Designing a minibinder for MHB1

The target is anaerobic nitrite reductase MHB1, from Mesangiospermae.

Target sequence: MGTLDTKGFTEEQEALVVKSWNAMKKNSAELGLKLFLKIFEIAPSAQKLFSFLKDSKVPLEQNTKLKPHAMSVFLMTCESAVQLRKSGKVTVRESSLKKLGANHFKYGVVDEHFEVTKFALLETIKEAVPEMWSPAMKNAWGEAYDQLVNAIKSEMKPSS

Starting binder: SQARIRKVKAQIKQLREQLKSQYEFIRDTYDEILGAKRAIEVEGATPARNQRLANLQAEYENFKWGARLMRELLADFQEELAELEAAQ

Structure prediction before any mutation:
């Protein structure tokens, strides 16, 4: 029996991810902010990576520059993870994934940053759709995120 | 329903505000890139100056990508609004 039958998704996992993303997508502004606040709770030093946060005099929740950035990151993460769930099918967004990987290589992003984001993402989804949340949902989104990270990492290597 | 129409209109308004902020990020980052390039030209390249320029260029590309995704979501909301109003 094959060890890699599909890219880590069952039909049940795929349905869970698609349904929950469709339920959450329209709230991406609020969920994106929540994701980033969770990341900063786990790793407060991450705030230092954002110039618009270093000199801010308002609470993070009220920072007008954080919300649109967080929304865009949340959209990029979830849309990319959902697209990759379809057995590695690549849409018109493939060039964006390649740019994201190359940028992560230039920034020196490491495995610890991806793990913090994974935990924060799963907690955000749990709070966003608690009626859908289950061990199966957690595993489905975790696998979708892991596939996205692998795709990003494959683009972080120097060009040969 | 009228309640859903009001909610979608509010979501459109919020997203347009977020897009305005996103375009401001794009413009501000572009200006910072020009400044970082000028510093390298005038004062010479250093590892720190090279890294700052690289970070700014990556942020600029990510802000543009984020704006594209926000425009796509806006189009989805506008389509939903049109469908809801047509059903009225």
């Amino acid at each position: 029996m094959g060890t890699l039958d599909t890219k880590g998704f069952t039909e049940e996992q795929e349905a869970l991810v698609v349904k929950s993303w469709n339920a959450m997508k329209k709230n991406s502004a609020e969920l994106g902010l929540k994701l980033f606040l969770k990341i900063f709770e786990i790793a407060p030093s991450a705030q230092k990576l954002f110039s618009f946060l270093k000199d801010s005099k308002v609470p993070l929740e009220q920072n007008t520059k954080l919300k649109p950035h967080a929304m865009s990151v949340f959209l990029m993460t979830c849309e990319s993870a959902v697209q990759l769930r379809k057995s590695g099918k690549v849409t018109v967004r493939e060039s964006s994934l390649k740019k994201l990987g190359a940028n992560h290589f230039k920034y020196g992003v490491v495995d610890e940053h991806f793990e913090v984001t994974k935990f924060a993402l799963l907690e955000t989804i749990k709070e966003a759709v608690p009626e859908m949340w289950s061990p199966a949902m957690k595993n489905a989104w975790g696998e979708a995120y892991d596939q996205l990270v692998n795709a990003i990492k494959s683009e972080m290597k120097p060009s040969s | 329903s009228q309640a859903r129409i009001r909610k979608v209109k509010a979501q459109i308004k919020q997203l347009r505000e977020q897009l305005k902020s996103q375009y401001e990020f794009i413009r501000d980052t572009y200006d910072e890139i020009l400044g970082a390039k000028r510093a390298i030209e005038v004062e010479g390249a250093t590892p720190a100056r090279n890294q700052r320029l690289a970070n700014l260029q990556a942020e600029y590309e990510n802000f543009k990508w984020g704006a594209r995704l926000m425009r796509e979501l806006l189009a989805d909301f506008q389509e939903e609004l049109a469908e809801l109003e047509a059903a009225q």

All structures and binding changes here come from a model's prediction for each variant, not from measurement.

What does R68H do? Binder Arg68 hydrogen-bonds to target Ser96 and lies near the target's Arg93, another positive charge. The substitution is predicted to be neutral and is not kept. His68 makes no lasting contact, so relief from repulsion may offset the lost hydrogen bond.

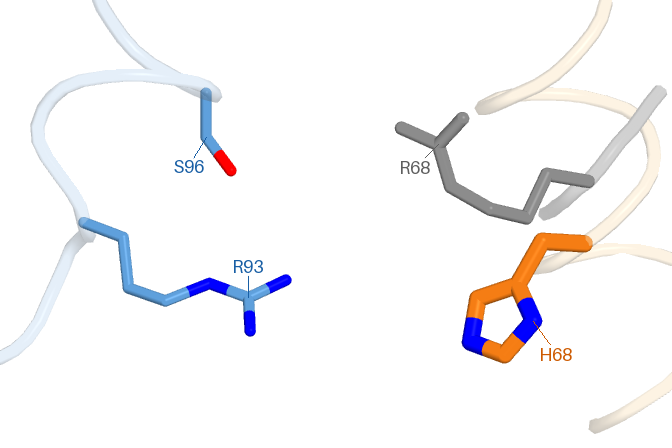
R68H beside target Arg93 and Ser96, with the old side chain gray, the new one orange and target residues blue. Each close-up shows one of several predicted models, with close polar atoms joined by dashes; some don't hold up in repeat predictions, and the text doesn't count them.

How does L73D+E80D fare? On the binder's second helix, Leu73 rests against target Lys25, and Glu80 forms a salt bridge with target Lys26. Predicted affinity falls, and the parent sequence stays. The binder cannot be placed reliably; lost hydrophobic surface or the shorter acid's reach could be responsible.

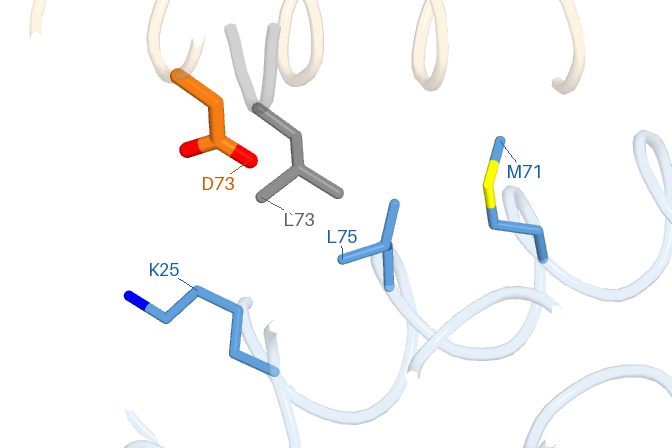
L73D with target Lys25, Met71 and Leu75.

What follows from W65H+F77Q? Binder Trp65 covers target Met76, Ser96 and Leu100, while binder Phe77 leans on target Lys26. This step is predicted to destabilize the complex and is dropped. Its geometry is uncertain, but both replacements are smaller and more polar, which may weaken packing.

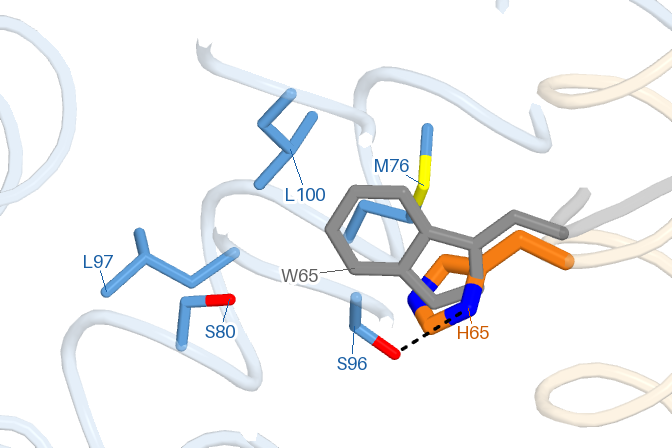
W65H with target Met76, Ser96, Leu100 and their neighbors.

What happens with M70S? Binder Met70 lies against Pro68, Met71 and Ser72 on a target helix. The substitution is predicted to be deleterious and is set aside. No dependable arrangement emerges; serine is probably too small and polar to cover this largely nonpolar patch.

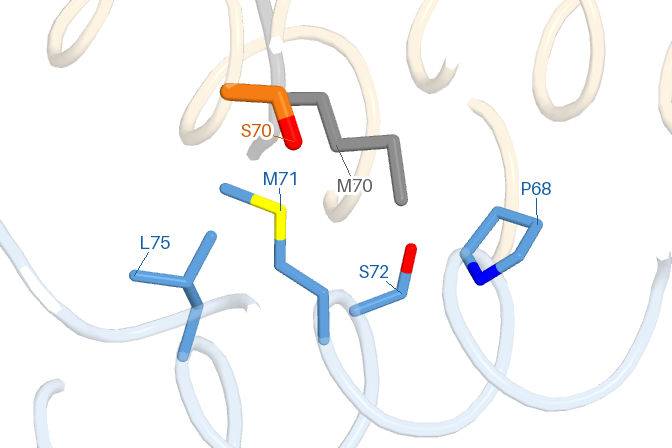
M70S with target Pro68, Met71, Ser72 and Leu75.

How does F77R compare with the parent sequence? The binder's Phe77 ring touches target Lys26. Predicted affinity is about level, so phenylalanine stays. Arg77 still lies along that lysine despite their like charges, and binder Leu73 gains contact with it as binder Glu80 loses its salt bridge. The bridge may therefore be dispensable.

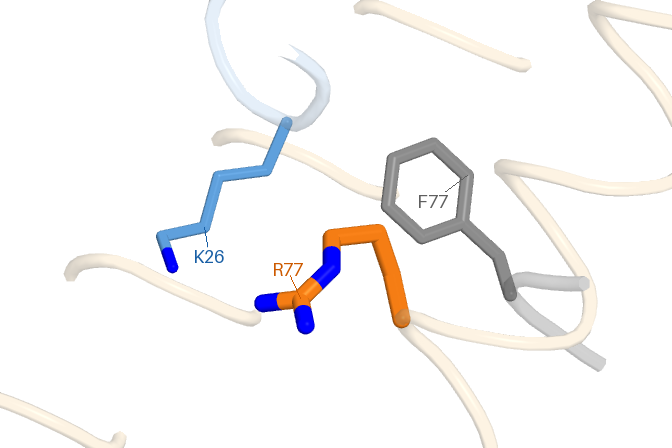
F77R beside target Lys26.

What comes of A58R+L69I? Binder Ala58 meets target Asn103 and Tyr107, and binder Leu69 meets target Leu75 and Met76. Predicted affinity falls, and neither substitution is retained. The new contacts are unresolved, though a bulky arginine or isoleucine's branching near the backbone could disturb the fit.

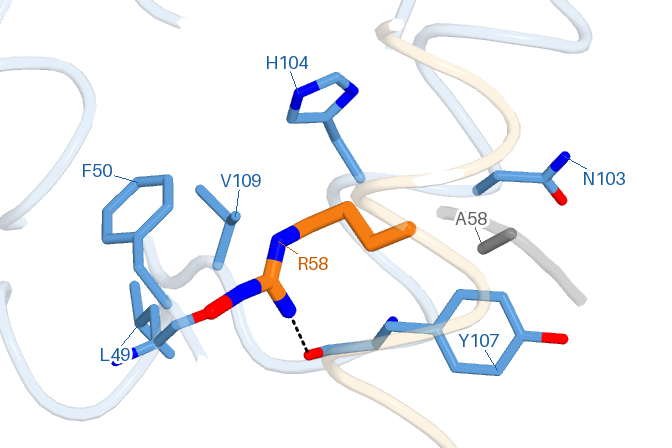
A58R among target residues including Asn103, His104 and Tyr107.

What is the effect of Q51E? Gln51, on the binder's second helix, only grazes target Tyr107. The step is predicted to be neutral, leaving the parent sequence in place. Glu51 finds no consistent partner, suggesting that this position contributes little here.

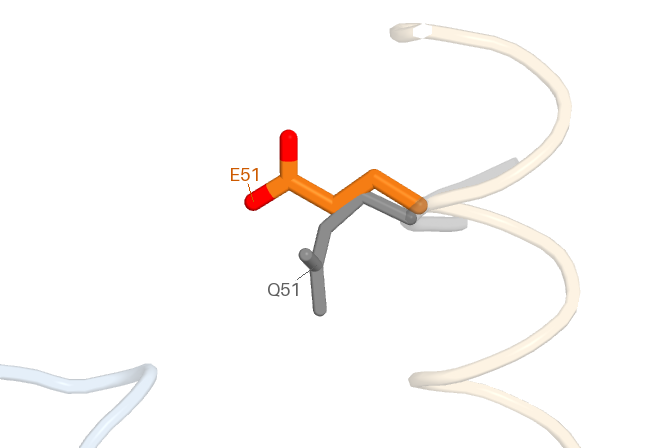
Q51E with the old binder overlaid on the new pose and no target residue near enough to draw.

What does E61D bring? Binder Glu61 lightly brushes target Lys99 and Asn103. Predicted affinity hardly moves, and glutamate stays. Asp61 rests against target Lys99 and forms a salt bridge with it, but the cost of drawing both charges away from water may cancel the attraction.

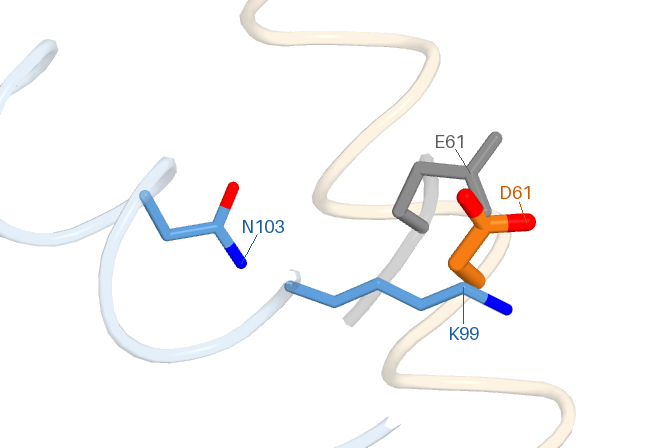
E61D with target Lys99 and Asn103.

How does S21V+E59A turn out? Ser21, on the binder's first helix, touches target Pro68; Glu59, on its second, skims target Leu49 and Tyr107. Predicted affinity rises sharply, and this variant becomes the parent sequence. Val21 reaches both Lys65 and Pro68 of the target, Ala59 just brushes target Asn103, and binder Gln18 loses contact with target Met71. Added nonpolar packing and removal of a poorly paired charge are both plausible causes, which this step cannot separate.

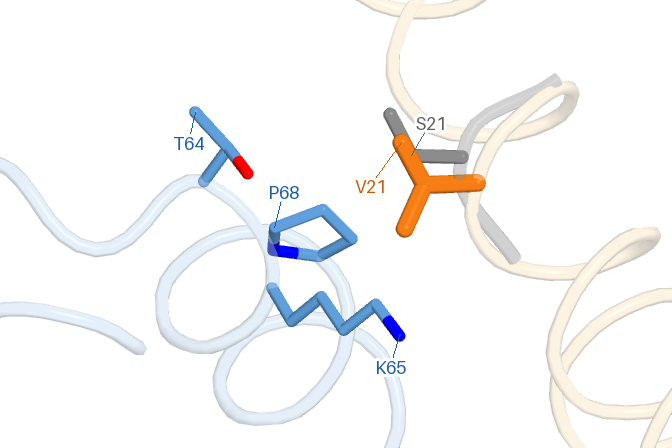
S21V with target Thr64, Lys65 and Pro68.

What about N55W+A58F? Binder Asn55 now lies against target Lys106, with binder Ala58 at the fringe of target Lys99, Ala102 and Asn103. The pair is predicted to be deleterious and is discarded. Neither ring settles against the target, so this edge may offer no pocket for large aromatics.

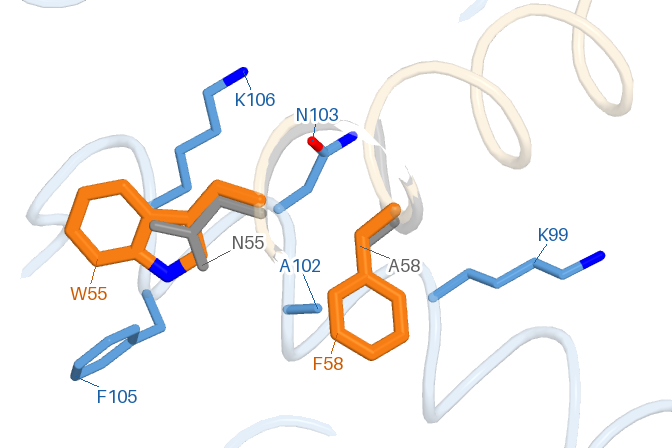
N55W+A58F with target residues including Lys99, Asn103 and Lys106.

How does the complex respond to Q22N? Gln22, on the binder's first helix, makes glancing contact with target Pro68 and Ser72. Predicted affinity falls, so glutamine remains. Asn22 grazes only the serine, which binder Met70 now presses against, while binder Arg4 approaches the like-charged target Lys26. Shorter reach may matter, but these small shifts do not clearly explain the loss.

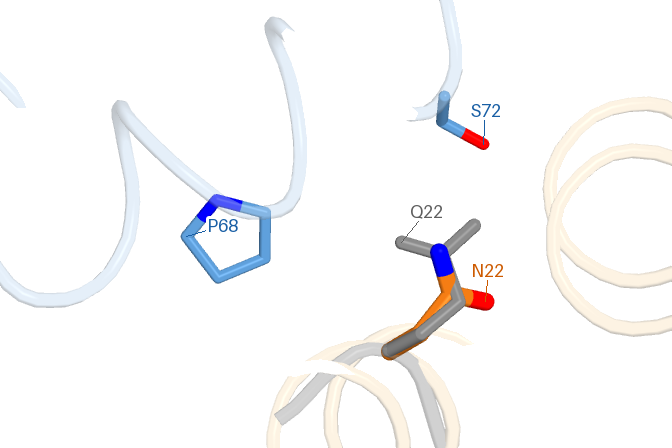
Q22N with target Pro68 and Ser72.

Where does L69F+D76S lead? Binder Leu69 nestles against target Leu75, Met76 and Glu79, whereas binder Asp76 has no regular partner. The step is predicted to destabilize the complex severely and is rejected. The binder's placement becomes uncertain. Crowding by the rigid ring seems likely, although a cost from losing the aspartate cannot be excluded.

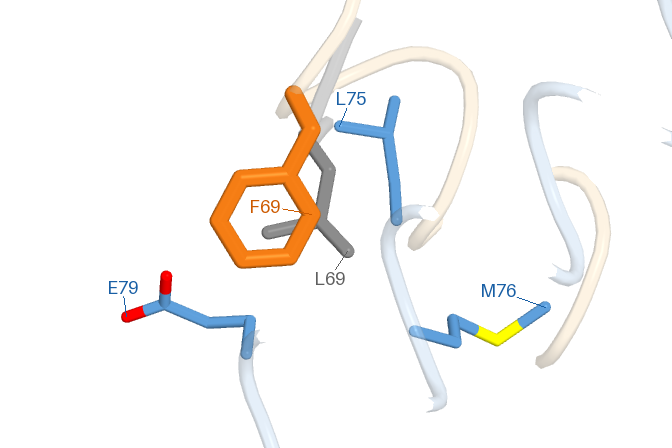
L69F with target Leu75, Met76 and Glu79.

What happens with Q18F? Gln18, on the binder's first helix, contacts target Pro68. The substitution is predicted to be beneficial and joins the parent sequence. Phe18 spreads across target Ala29, Lys67, Pro68 and Met71, probably burying nonpolar surface that glutamine leaves open.

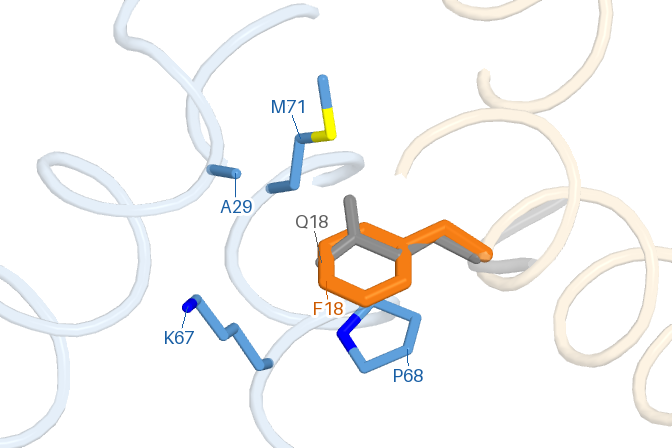
Q18F with target Ala29, Lys67, Pro68 and Met71.

What does F18Q+A58Q do? Binder Phe18 covers the patch just described, and binder Ala58 touches target Lys99. Predicted affinity falls steeply, so the parent sequence stands. Gln18 keeps only target Pro68, Gln58 meets target Lys99 and Ala102, and binder Gln51 parts from target Lys106. Losing the ring probably explains part of the drop; since the loss exceeds the earlier gain, Gln58 may add its own cost.

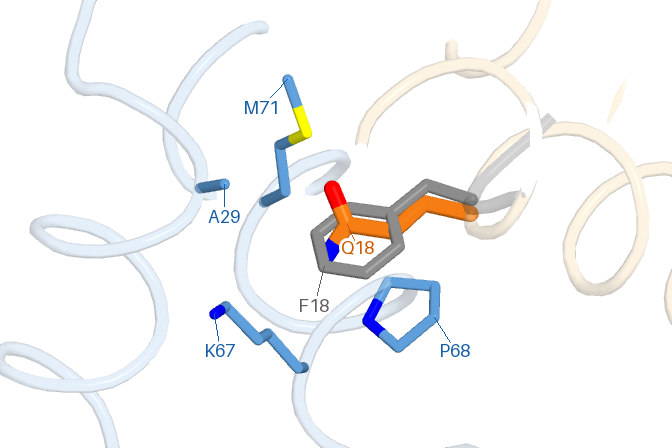
F18Q with target Ala29, Lys67, Pro68 and Met71.

How does M70Y fare? In the parent sequence, binder Met70 sits loosely by target Pro68, Met71, Ser72 and Leu75. The substitution is predicted to be strongly deleterious and is not kept. Tyr70 hydrogen-bonds to the target backbone at Pro68 and Ser72 and presses on target Met71, Ser72 and Leu75. These added contacts do not explain the result; perhaps a stiff ring strains a fit that flexible methionine allows.

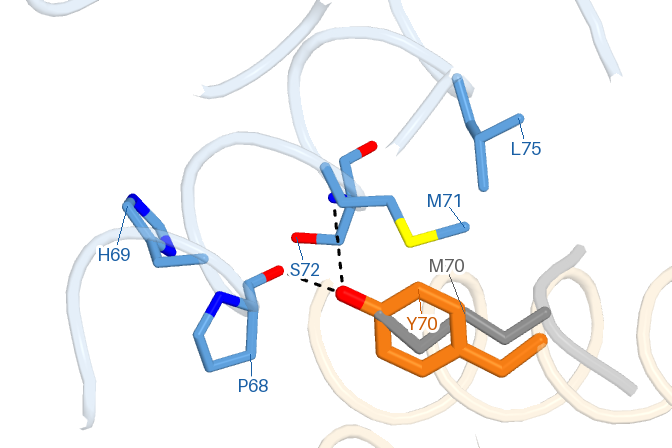
M70Y with target Pro68, His69, Met71, Ser72 and Leu75.

The best design overall carries Q18F+S21V+E59A, with a confidently modelled interface and predicted affinity far above the starting binder's.

Final sequence: SQARIRKVKAQIKQLREFLKVQYEFIRDTYDEILGAKRAIEVEGATPARNQRLANLQAAYENFKWGARLMRELLADFQEELAELEAAQ

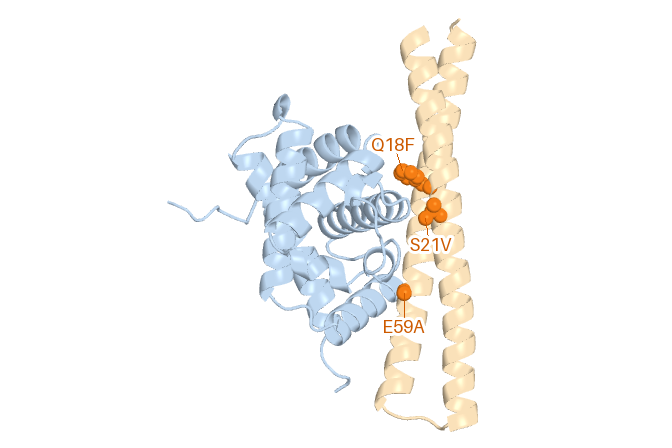
The final complex, with the target pale blue, the binder pale orange and the side chains of Q18F+S21V+E59A as orange spheres.

On the binder's first helix, the predictions favor nonpolar coverage around target Pro68: an aromatic ring at position 18 and valine at 21, the latter tested only together with Ala59 on the second helix. Binder Leu15 and Phe25 extend this surface. Position 22 does better with glutamine than asparagine, and in the final complex it hydrogen-bonds to target Ser72.

On the second helix, the predictions favor flexible, hydrophobic Met70 over either serine or tyrosine. They also support keeping binder Trp65 and Leu69 against target Met76, and binder Leu73 against target Lys25 and Lys26, though that evidence comes from paired substitutions. Binder position 58 is best left small, as every pair that enlarges it lowers predicted affinity. The substitutions tried singly at binder positions 51, 61, 68 and 77 make little difference. Overall, the predictions favor well-fitted nonpolar packing over extra salt bridges or hydrogen bonds, and argue against adding bulk or polarity to the second helix's central hydrophobic contacts.